The target was a DUF1918 domain-containing protein from Mycobacteriaceae.

Target sequence: MAIMNWCDAIETHPSQIRVGDIIGTRHPTELRLTVKMISGPQSGPGQWTFFSRDDNGQQRTSTFGEGELVRRYAKAS

Starting minibinder: SNEVEKLLSSKSAKQIVKMMKNALVINEIDSEEAKELAAEAERIVKEDPSATDKVREIFLKFFEAVSS

Structure prediction before any mutation:
């Protein structure tokens, strides 16, 4: 059984992500992204773009479609 | 900022304005500065749909206003 800790993600539909959530990159990396702004869904196929900052304060973007899941982590302290 | 700039380089000025207006709604943004920046970008695009550089610059200021 996988041990749940703050490093383990819960796969979450992009429509459920809110500003302040901590998400992973599209491909699994060690980066944790704090969502600062969300753009979407846009007309046509549902797409969400998350504008985030990583632990170093660098701006990051990621875009997810309706059929994709976002890794969401437990919030840090 | 590199990833935001890269994303913006693939978007038309009209698309960038749509992104800002959508962000104001779904994030329930109250910042007057952010609202004014989005309105300015919309006016610019209506006058010149090819004014991508100006609109990208405004988007960067918009994001700083929203995320700071």

Every structure and binding outcome described here came from computation, not from measurement.

The first candidate carried S1H, at the binder's N-terminus, where Ser1 only grazed the target's Gln59. The S1H form was predicted to grip the target about as tightly as the starting design, which remained the current lead. His1 made no lasting contact, so this loop position probably contributed little with either side chain.

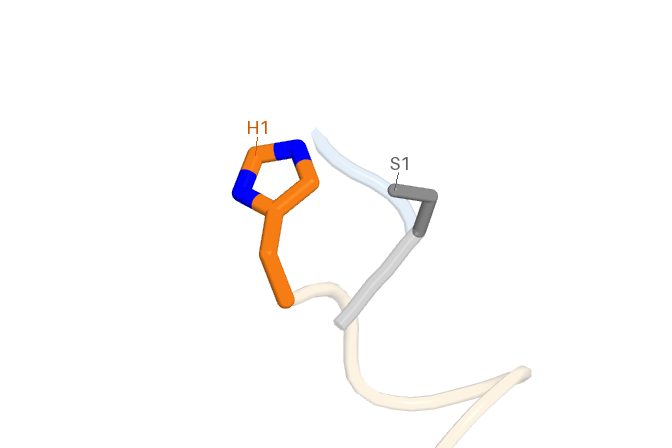
S1H, with the old binder overlaid on the new pose, the old side chain gray and the new one orange; target residues, blue in close-ups, were too distant to draw. In every panel, a dashed line is a polar contact in that particular model; the discussion ignores those that don't recur across predictions.

N22T+A23W+F63H changed binder helices 2 and 4. Asn22 had hydrogen-bonded to the backbone of target Gly40, Ala23 had rested on target Met37, and Phe63 had lain against target Lys36, Met37, Phe51 and Gln59. Scoring suggested far poorer binding, and the candidate was dropped. No reliable bound arrangement emerged. Tryptophan may have been too bulky for an alanine site, but the mutations were not tested separately.

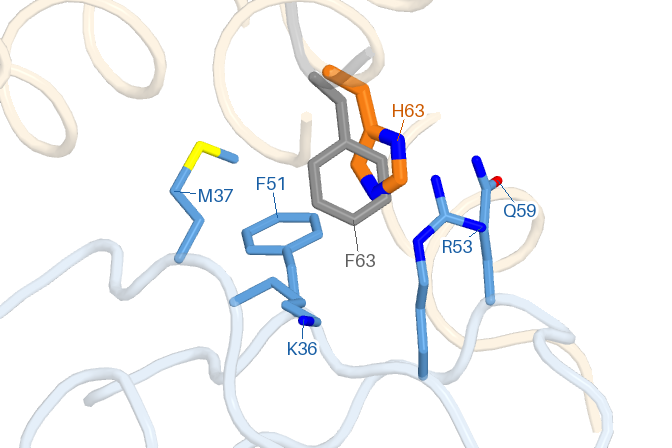
F63H overlaid on the earlier design's pose, with target Lys36, Met37, Phe51, Arg53 and Gln59.

S67D replaced a binder serine in helix 4 that touched the target's Lys36 and hydrogen-bonded to its Arg53. Once it was introduced, the design became a tighter binder in the prediction and took over as the current lead. Asp67 lay against both residues and formed a salt bridge with Arg53. A negative charge likely suited this basic patch better than a neutral hydroxyl.

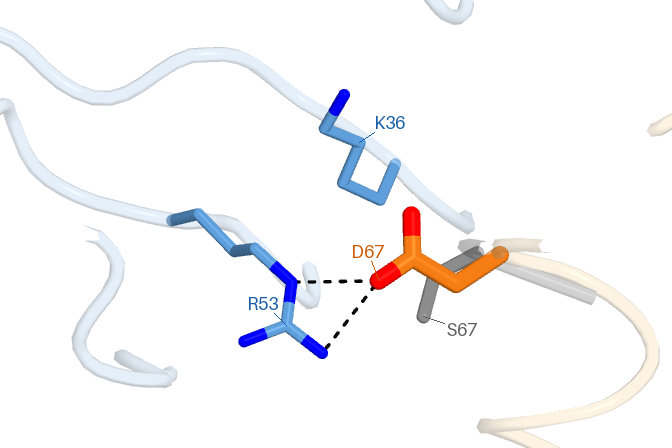
S67D beside target Lys36 and Arg53.

In N22L+N27I+F62E, the binder gave up Asn22 and Asn27, which hydrogen-bonded to the target backbone at Gly40 and Ile38, respectively. Asn27 also touched target Val19 and Met37, and binder Phe62 met Met37 too. The candidate was classed as strongly reducing predicted affinity and was set aside. It could not be placed on the target with confidence. Losing the amides and putting a charge beside the nonpolar Met37 were both plausible causes.

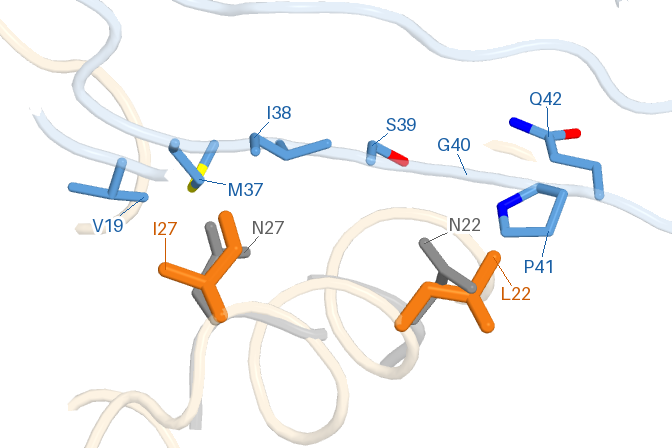
N27I and N22L overlaid on the earlier design's pose, with target Val19 and Met37 through Gln42.

V4I+I26M+D67P altered binder Val4 (against target Phe51, Gln59 and Thr61), Ile26 (against target Ile38 and Gly40) and the salt-bridging Asp67. The computed effect on binding was unfavorable, so the current lead stood. Ile4 kept the same partners and Met26 added target Ser39, but Pro67 merely brushed target Lys36. The lost salt bridge and proline's poor fit in a helix may have contributed, though neither was isolated.

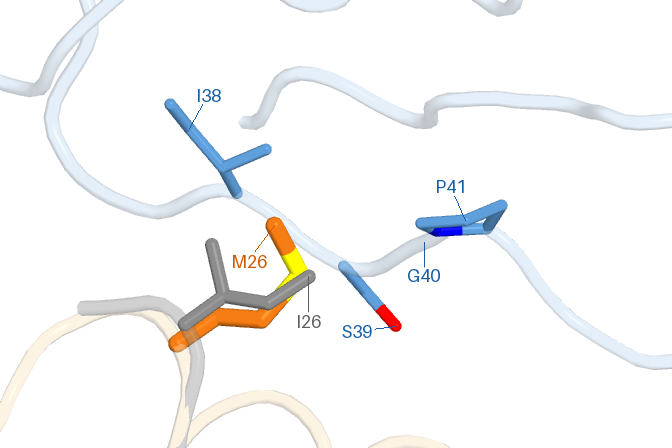
I26M with target Ile38, Ser39, Gly40 and Pro41.

Next came I26T+N27S+F63W. Binder Ile26 had touched target Ile38 and Gly40, Asn27 had met target Val19, Met37 and Ile38, and Phe63 had covered target Lys36, Met37, Phe51 and Gln59. The modelled interaction benefited, and this became the current lead. Thr26 hydrogen-bonded to the Gly40 backbone, Ser27 preserved the bond to the Ile38 backbone, and Trp63 kept its predecessor's partners while adding a hydrogen bond to Gln59. Binder Ala23 and Ile29 gained contacts with target Ser39 and Met37, respectively, while binder Met19, Asn22 and Glu64 lost interactions. Smaller side chains may have let helix 2 settle differently along the target strand, but no one mutation could be credited.

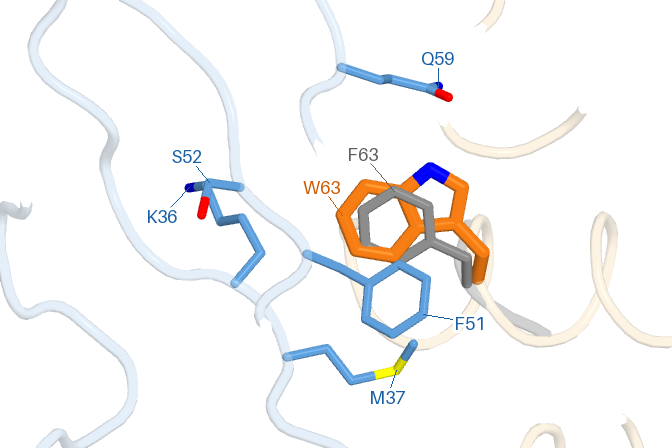
F63W among target Lys36, Met37, Phe51, Ser52 and Gln59.

T26F exchanged the binder threonine that touched target Ile38 and bonded to the Gly40 backbone. This form was expected to grip the target less tightly and was not kept. Phe26 lay across target Ile38, Gly40 and Pro41 without that bond, and a hydrogen bond from binder Lys18 to target Ser43 disappeared. A large, rigid ring perhaps fitted poorly where the target strand became a loop.

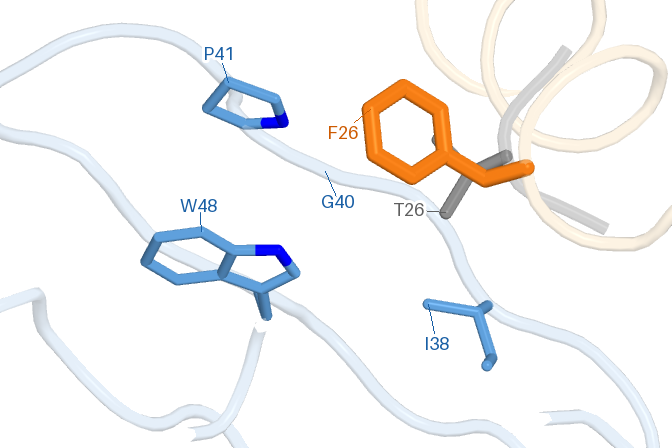
T26F with target Ile38, Gly40, Pro41 and Trp48.

E3H+M19R+I29Y removed binder Glu3, which formed a salt bridge with target Arg60 and bonded to the Thr61 backbone. It also replaced Met19, whose backbone bonded to target Ser39, and the loop residue Ile29, which rested on target Met37. Scoring pointed to much poorer binding, and the current lead stayed. With no dependable model of the complex, the cause was uncertain, though losing an acid and adding an arginine may have been costly against a site bearing positive charges.

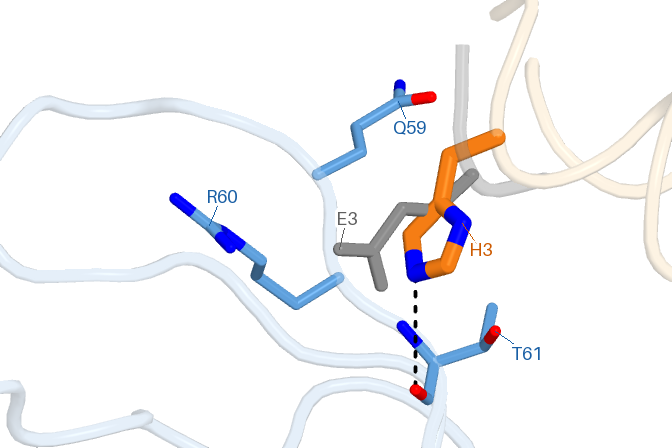
E3H near target Gln59, Arg60 and Thr61.

T26I restored the binder's original isoleucine in place of the threonine bonded to target Gly40. With it, the design was predicted to be neither appreciably tighter nor weaker, and Thr26 was retained. Ile26 still touched target Ile38. Binder Asn22 regained its bond to the Gly40 backbone, possibly making up for the missing hydroxyl. Binder Lys18 again lost its bond to target Ser43, so that loss alone was unlikely to explain T26F.

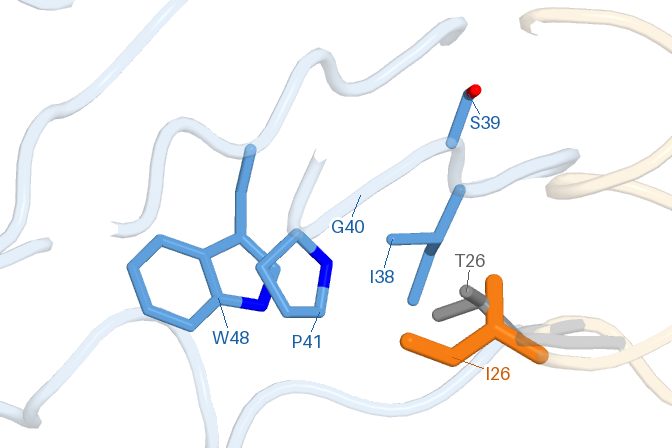
T26I with target Ile38 through Pro41 and Trp48.

L7D+F59E+D67N changed binder Leu7, which sat on target Phe51 and Thr61, Phe59, which also met Phe51, and Asp67, the partner of target Arg53. The prediction classed it as sharply affinity-reducing, and it was discarded. No trustworthy pose was found. Carboxylates are costly to bury against an aromatic ring such as Phe51, which offered a likely explanation, although the charge at position 67 was lost at the same time.

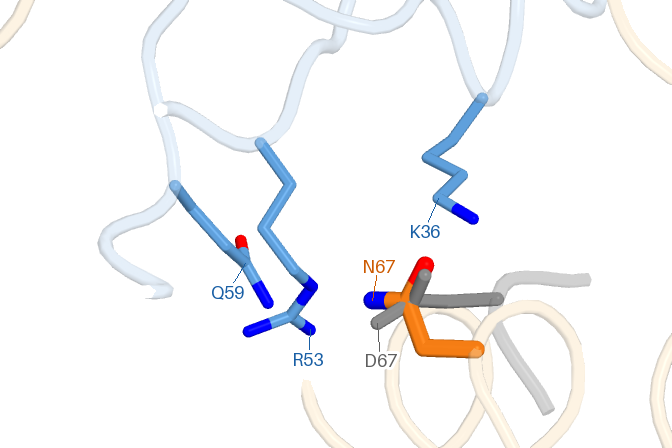
D67N near target Lys36, Arg53 and Gln59.

L7F+T26I+S27N enlarged the binder leucine on target Phe51 and Thr61 and reverted the residues bonded to the target backbone at Gly40 and Ile38. The computed verdict on binding was strongly unfavorable, leaving the current lead in place. Phe7 additionally reached target Thr49, and Asn27 again touched target Val19 and Met37. However, binder Ala23, Ile29 and Trp63 lost target Ser39, Met37 and Lys36, respectively, suggesting that the bulkier side chains had shifted the fit.

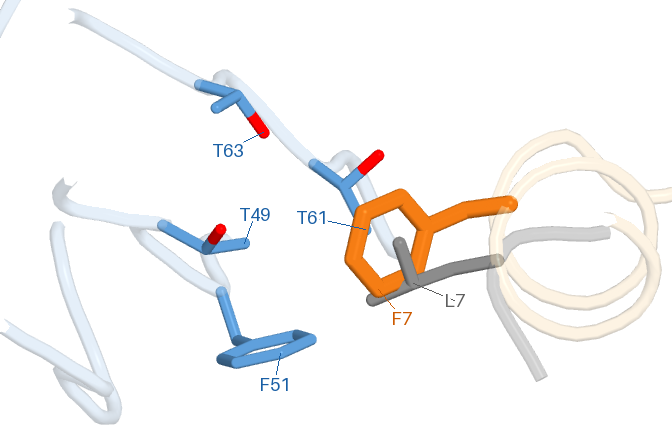
L7F, from the combined candidate, with target Thr49, Phe51, Thr61 and Thr63.

L7A shortened the same helix 1 leucine that lay against target Phe51 and Thr61. The predicted interaction suffered, and Leu7 was kept. Ala7 reached only Thr61, while nearby binder Glu3 lost its salt bridge to target Arg60. Leucine's length probably served both to cover Phe51 and to hold helix 1 in position.

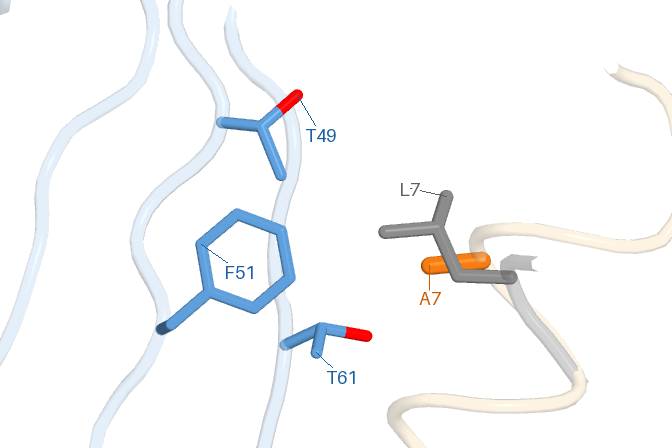
L7A with target Thr49, Phe51 and Thr61.

T26L put leucine where binder Thr26 touched target Ile38 and bonded to Gly40. This form was modelled as holding the target about as tightly as the current lead and was not adopted. Leu26 lay along target Ile38, Ser39 and Gly40. As with isoleucine, a medium-sized aliphatic side chain seemed able to stand in for threonine and its hydrogen bond.

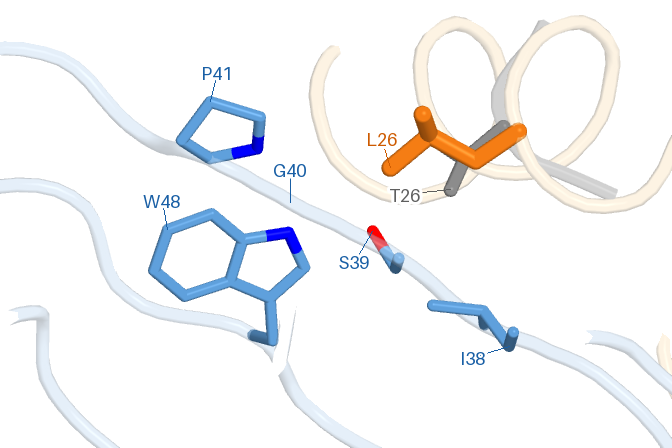
T26L with target Ile38 through Pro41 and Trp48.

L7F was then applied alone to the binder leucine on target Phe51 and Thr61. Scoring suggested poorer binding, so it was dropped. Phe7 kept those partners and added target Thr49, and further contacts appeared elsewhere, so the contacts did not explain the result. The ring may have fitted less comfortably than leucine. The decline was smaller than for L7F+T26I+S27N, implying that L7F accounted for only part of that loss.

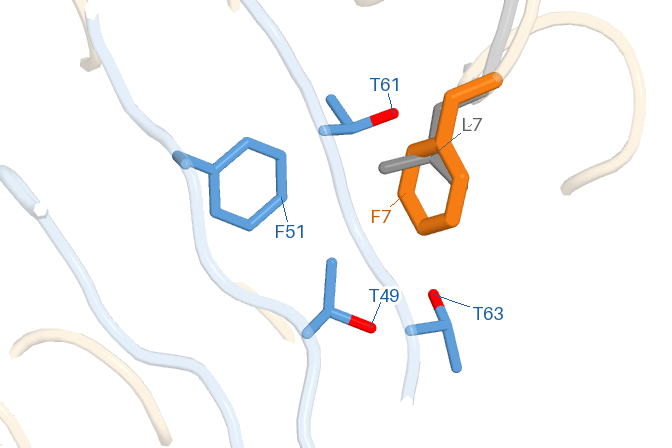
L7F alone, with target Thr49, Phe51, Thr61 and Thr63.

L7Y+T26H+V66M changed binder Leu7 (on target Phe51 and Thr61), Thr26 (on target Ile38 and Gly40) and Val66 (on target Met37). The design became a much weaker binder in the prediction and went no further. Tyr7 hydrogen-bonded to target Thr49, His26 touched Ile38 and Gly40 without the backbone bond, and Met66 stayed on Met37. Binder Ala23 and Ile29 lost their contacts with target Ser39 and Met37. The result was consistent with rings being unwelcome at binder positions 7 and 26, though the role of V66M remained unknown.

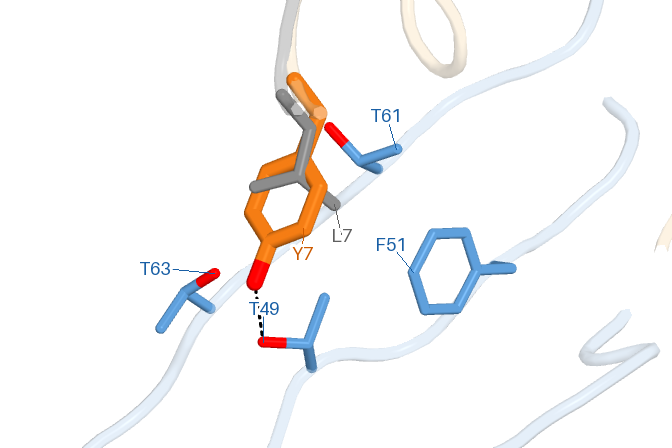
L7Y with target Thr49, Phe51, Thr61 and Thr63.

E57K+W63L+A65I lay wholly in binder helix 4. Glu57 and Ala65 had no persistent target contact, whereas Trp63 touched target Lys36, Met37, Phe51 and Gln59. The candidate was classed as enhancing predicted affinity and became the current lead. Leu63 touched just Met37 and Phe51, Lys57 and Ile65 stayed off the interface, and binder Asp67 regained contact with Lys36. Leucine may have covered the nonpolar patch while leaving Asp67 more room, but indirect effects of the other mutations could not be excluded.

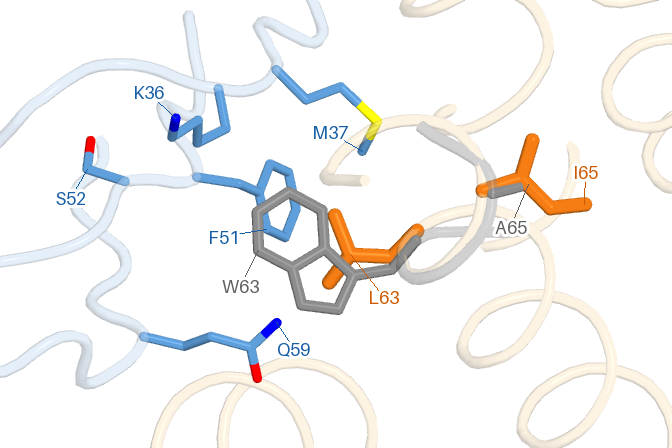
W63L and A65I, with target Lys36, Met37, Phe51, Ser52 and Gln59.

E3K+A23R+I29Y replaced binder Glu3, paired with target Arg60, along with Ala23, against target Met37 and Ser39, and Ile29, also on Met37. The computed call on binding was highly unfavorable, and the candidate was rejected. Its position on the target was left uncertain. Lysine facing Arg60 could have caused repulsion, and arginine may not have fitted in the space of an alanine.

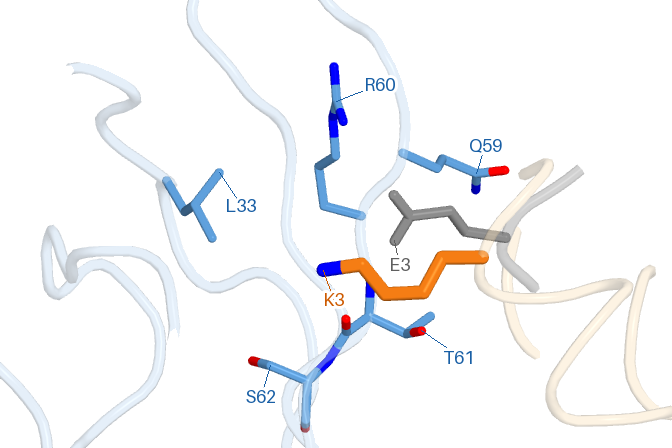
E3K overlaid on the earlier design's pose, with target Leu33 and Gln59 through Ser62.

D67S reverted the binder aspartate that touched target Lys36, paired with Arg53 and hydrogen-bonded to Gln59. The modelled interaction was essentially unaffected, and Asp67 stayed. Ser67 kept the Lys36 and Gln59 contacts and bonded to Arg53 through its own backbone. Gains elsewhere, including binder Met19 on target Phe51, may have offset the lost salt bridge. The earlier advantage of aspartate thus appeared to depend on the surrounding sequence.

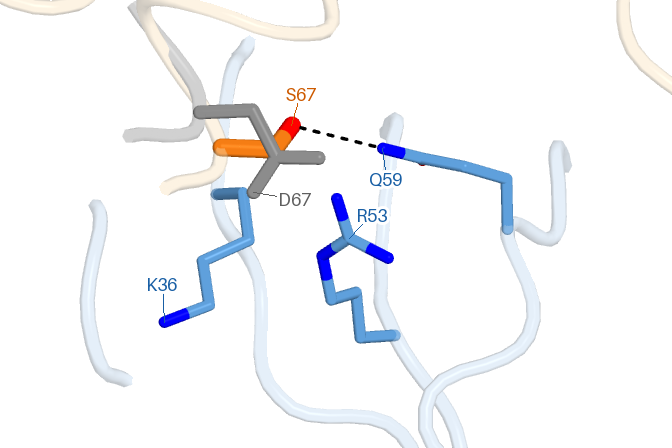
D67S beside target Lys36, Arg53 and Gln59.

L7F+S27T+F59W enlarged binder Leu7 (on target Phe51 and Thr61), Ser27 (on target Met37 and the Ile38 backbone) and Phe59 (on target Met37 and Phe51). This form was predicted to grip far less tightly and was not kept. Phe7 traded Thr61 for target Thr49, Thr27 added target Val19, and Trp59 kept the same partners. Binder Ala23 and Ile29 again parted from target Ser39 and Met37. Crowding was a plausible cause, and L7F had already been unfavorable alone in an earlier lead.

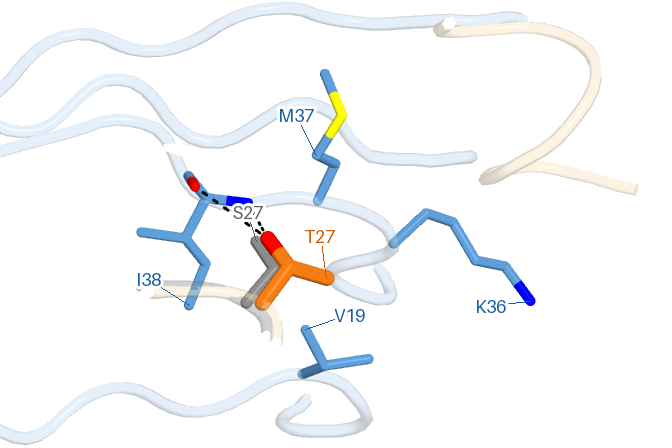
S27T with target Val19, Lys36, Met37 and Ile38.

The best design overall carried I26T+N27S+E57K+F63L+A65I+S67D. It was predicted to bind far better than the starting minibinder, with a confidently modelled interface.

Final sequence: SNEVEKLLSSKSAKQIVKMMKNALVTSEIDSEEAKELAAEAERIVKEDPSATDKVRKIFLKFLEIVDS

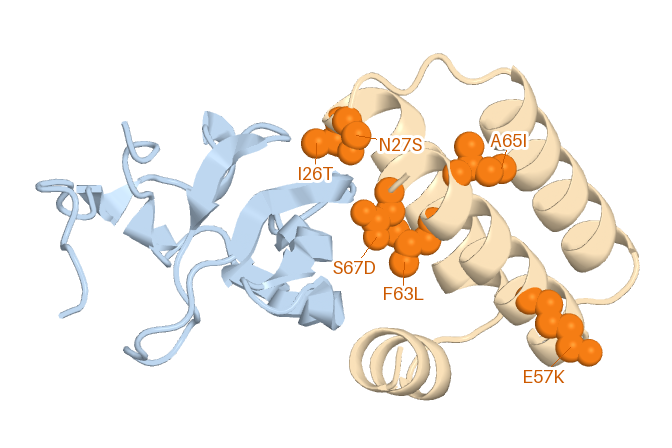
The final complex, with the target pale blue, the binder pale orange and side chains that differ from the start as orange spheres.

Taken together, the predictions favored a binder that covered the target's Met37 and Phe51 with nonpolar side chains, supplied here by Leu7, Ala23, Ile29, Phe59, Phe62, Leu63 and Val66. Size mattered most clearly at binder position 7, where leucine outperformed both alanine and phenylalanine. Along the target backbone from Ile38 to Gly40, the best design used the small hydrogen-bonding residues Thr26 and Ser27, although isoleucine or leucine served about equally at position 26. Binder Glu3 and Asp67 matched target Arg60 and Arg53, with serine a comparable choice at position 67 in the final sequence.

The predictions disfavored aromatic rings at binder positions 7 and 26, even when they reached more of the target. On the weaker evidence of combined mutations, they also argued against charges facing target Met37 or Phe51, bulky residues at binder position 23, loss of the acid at position 3, and proline at position 67.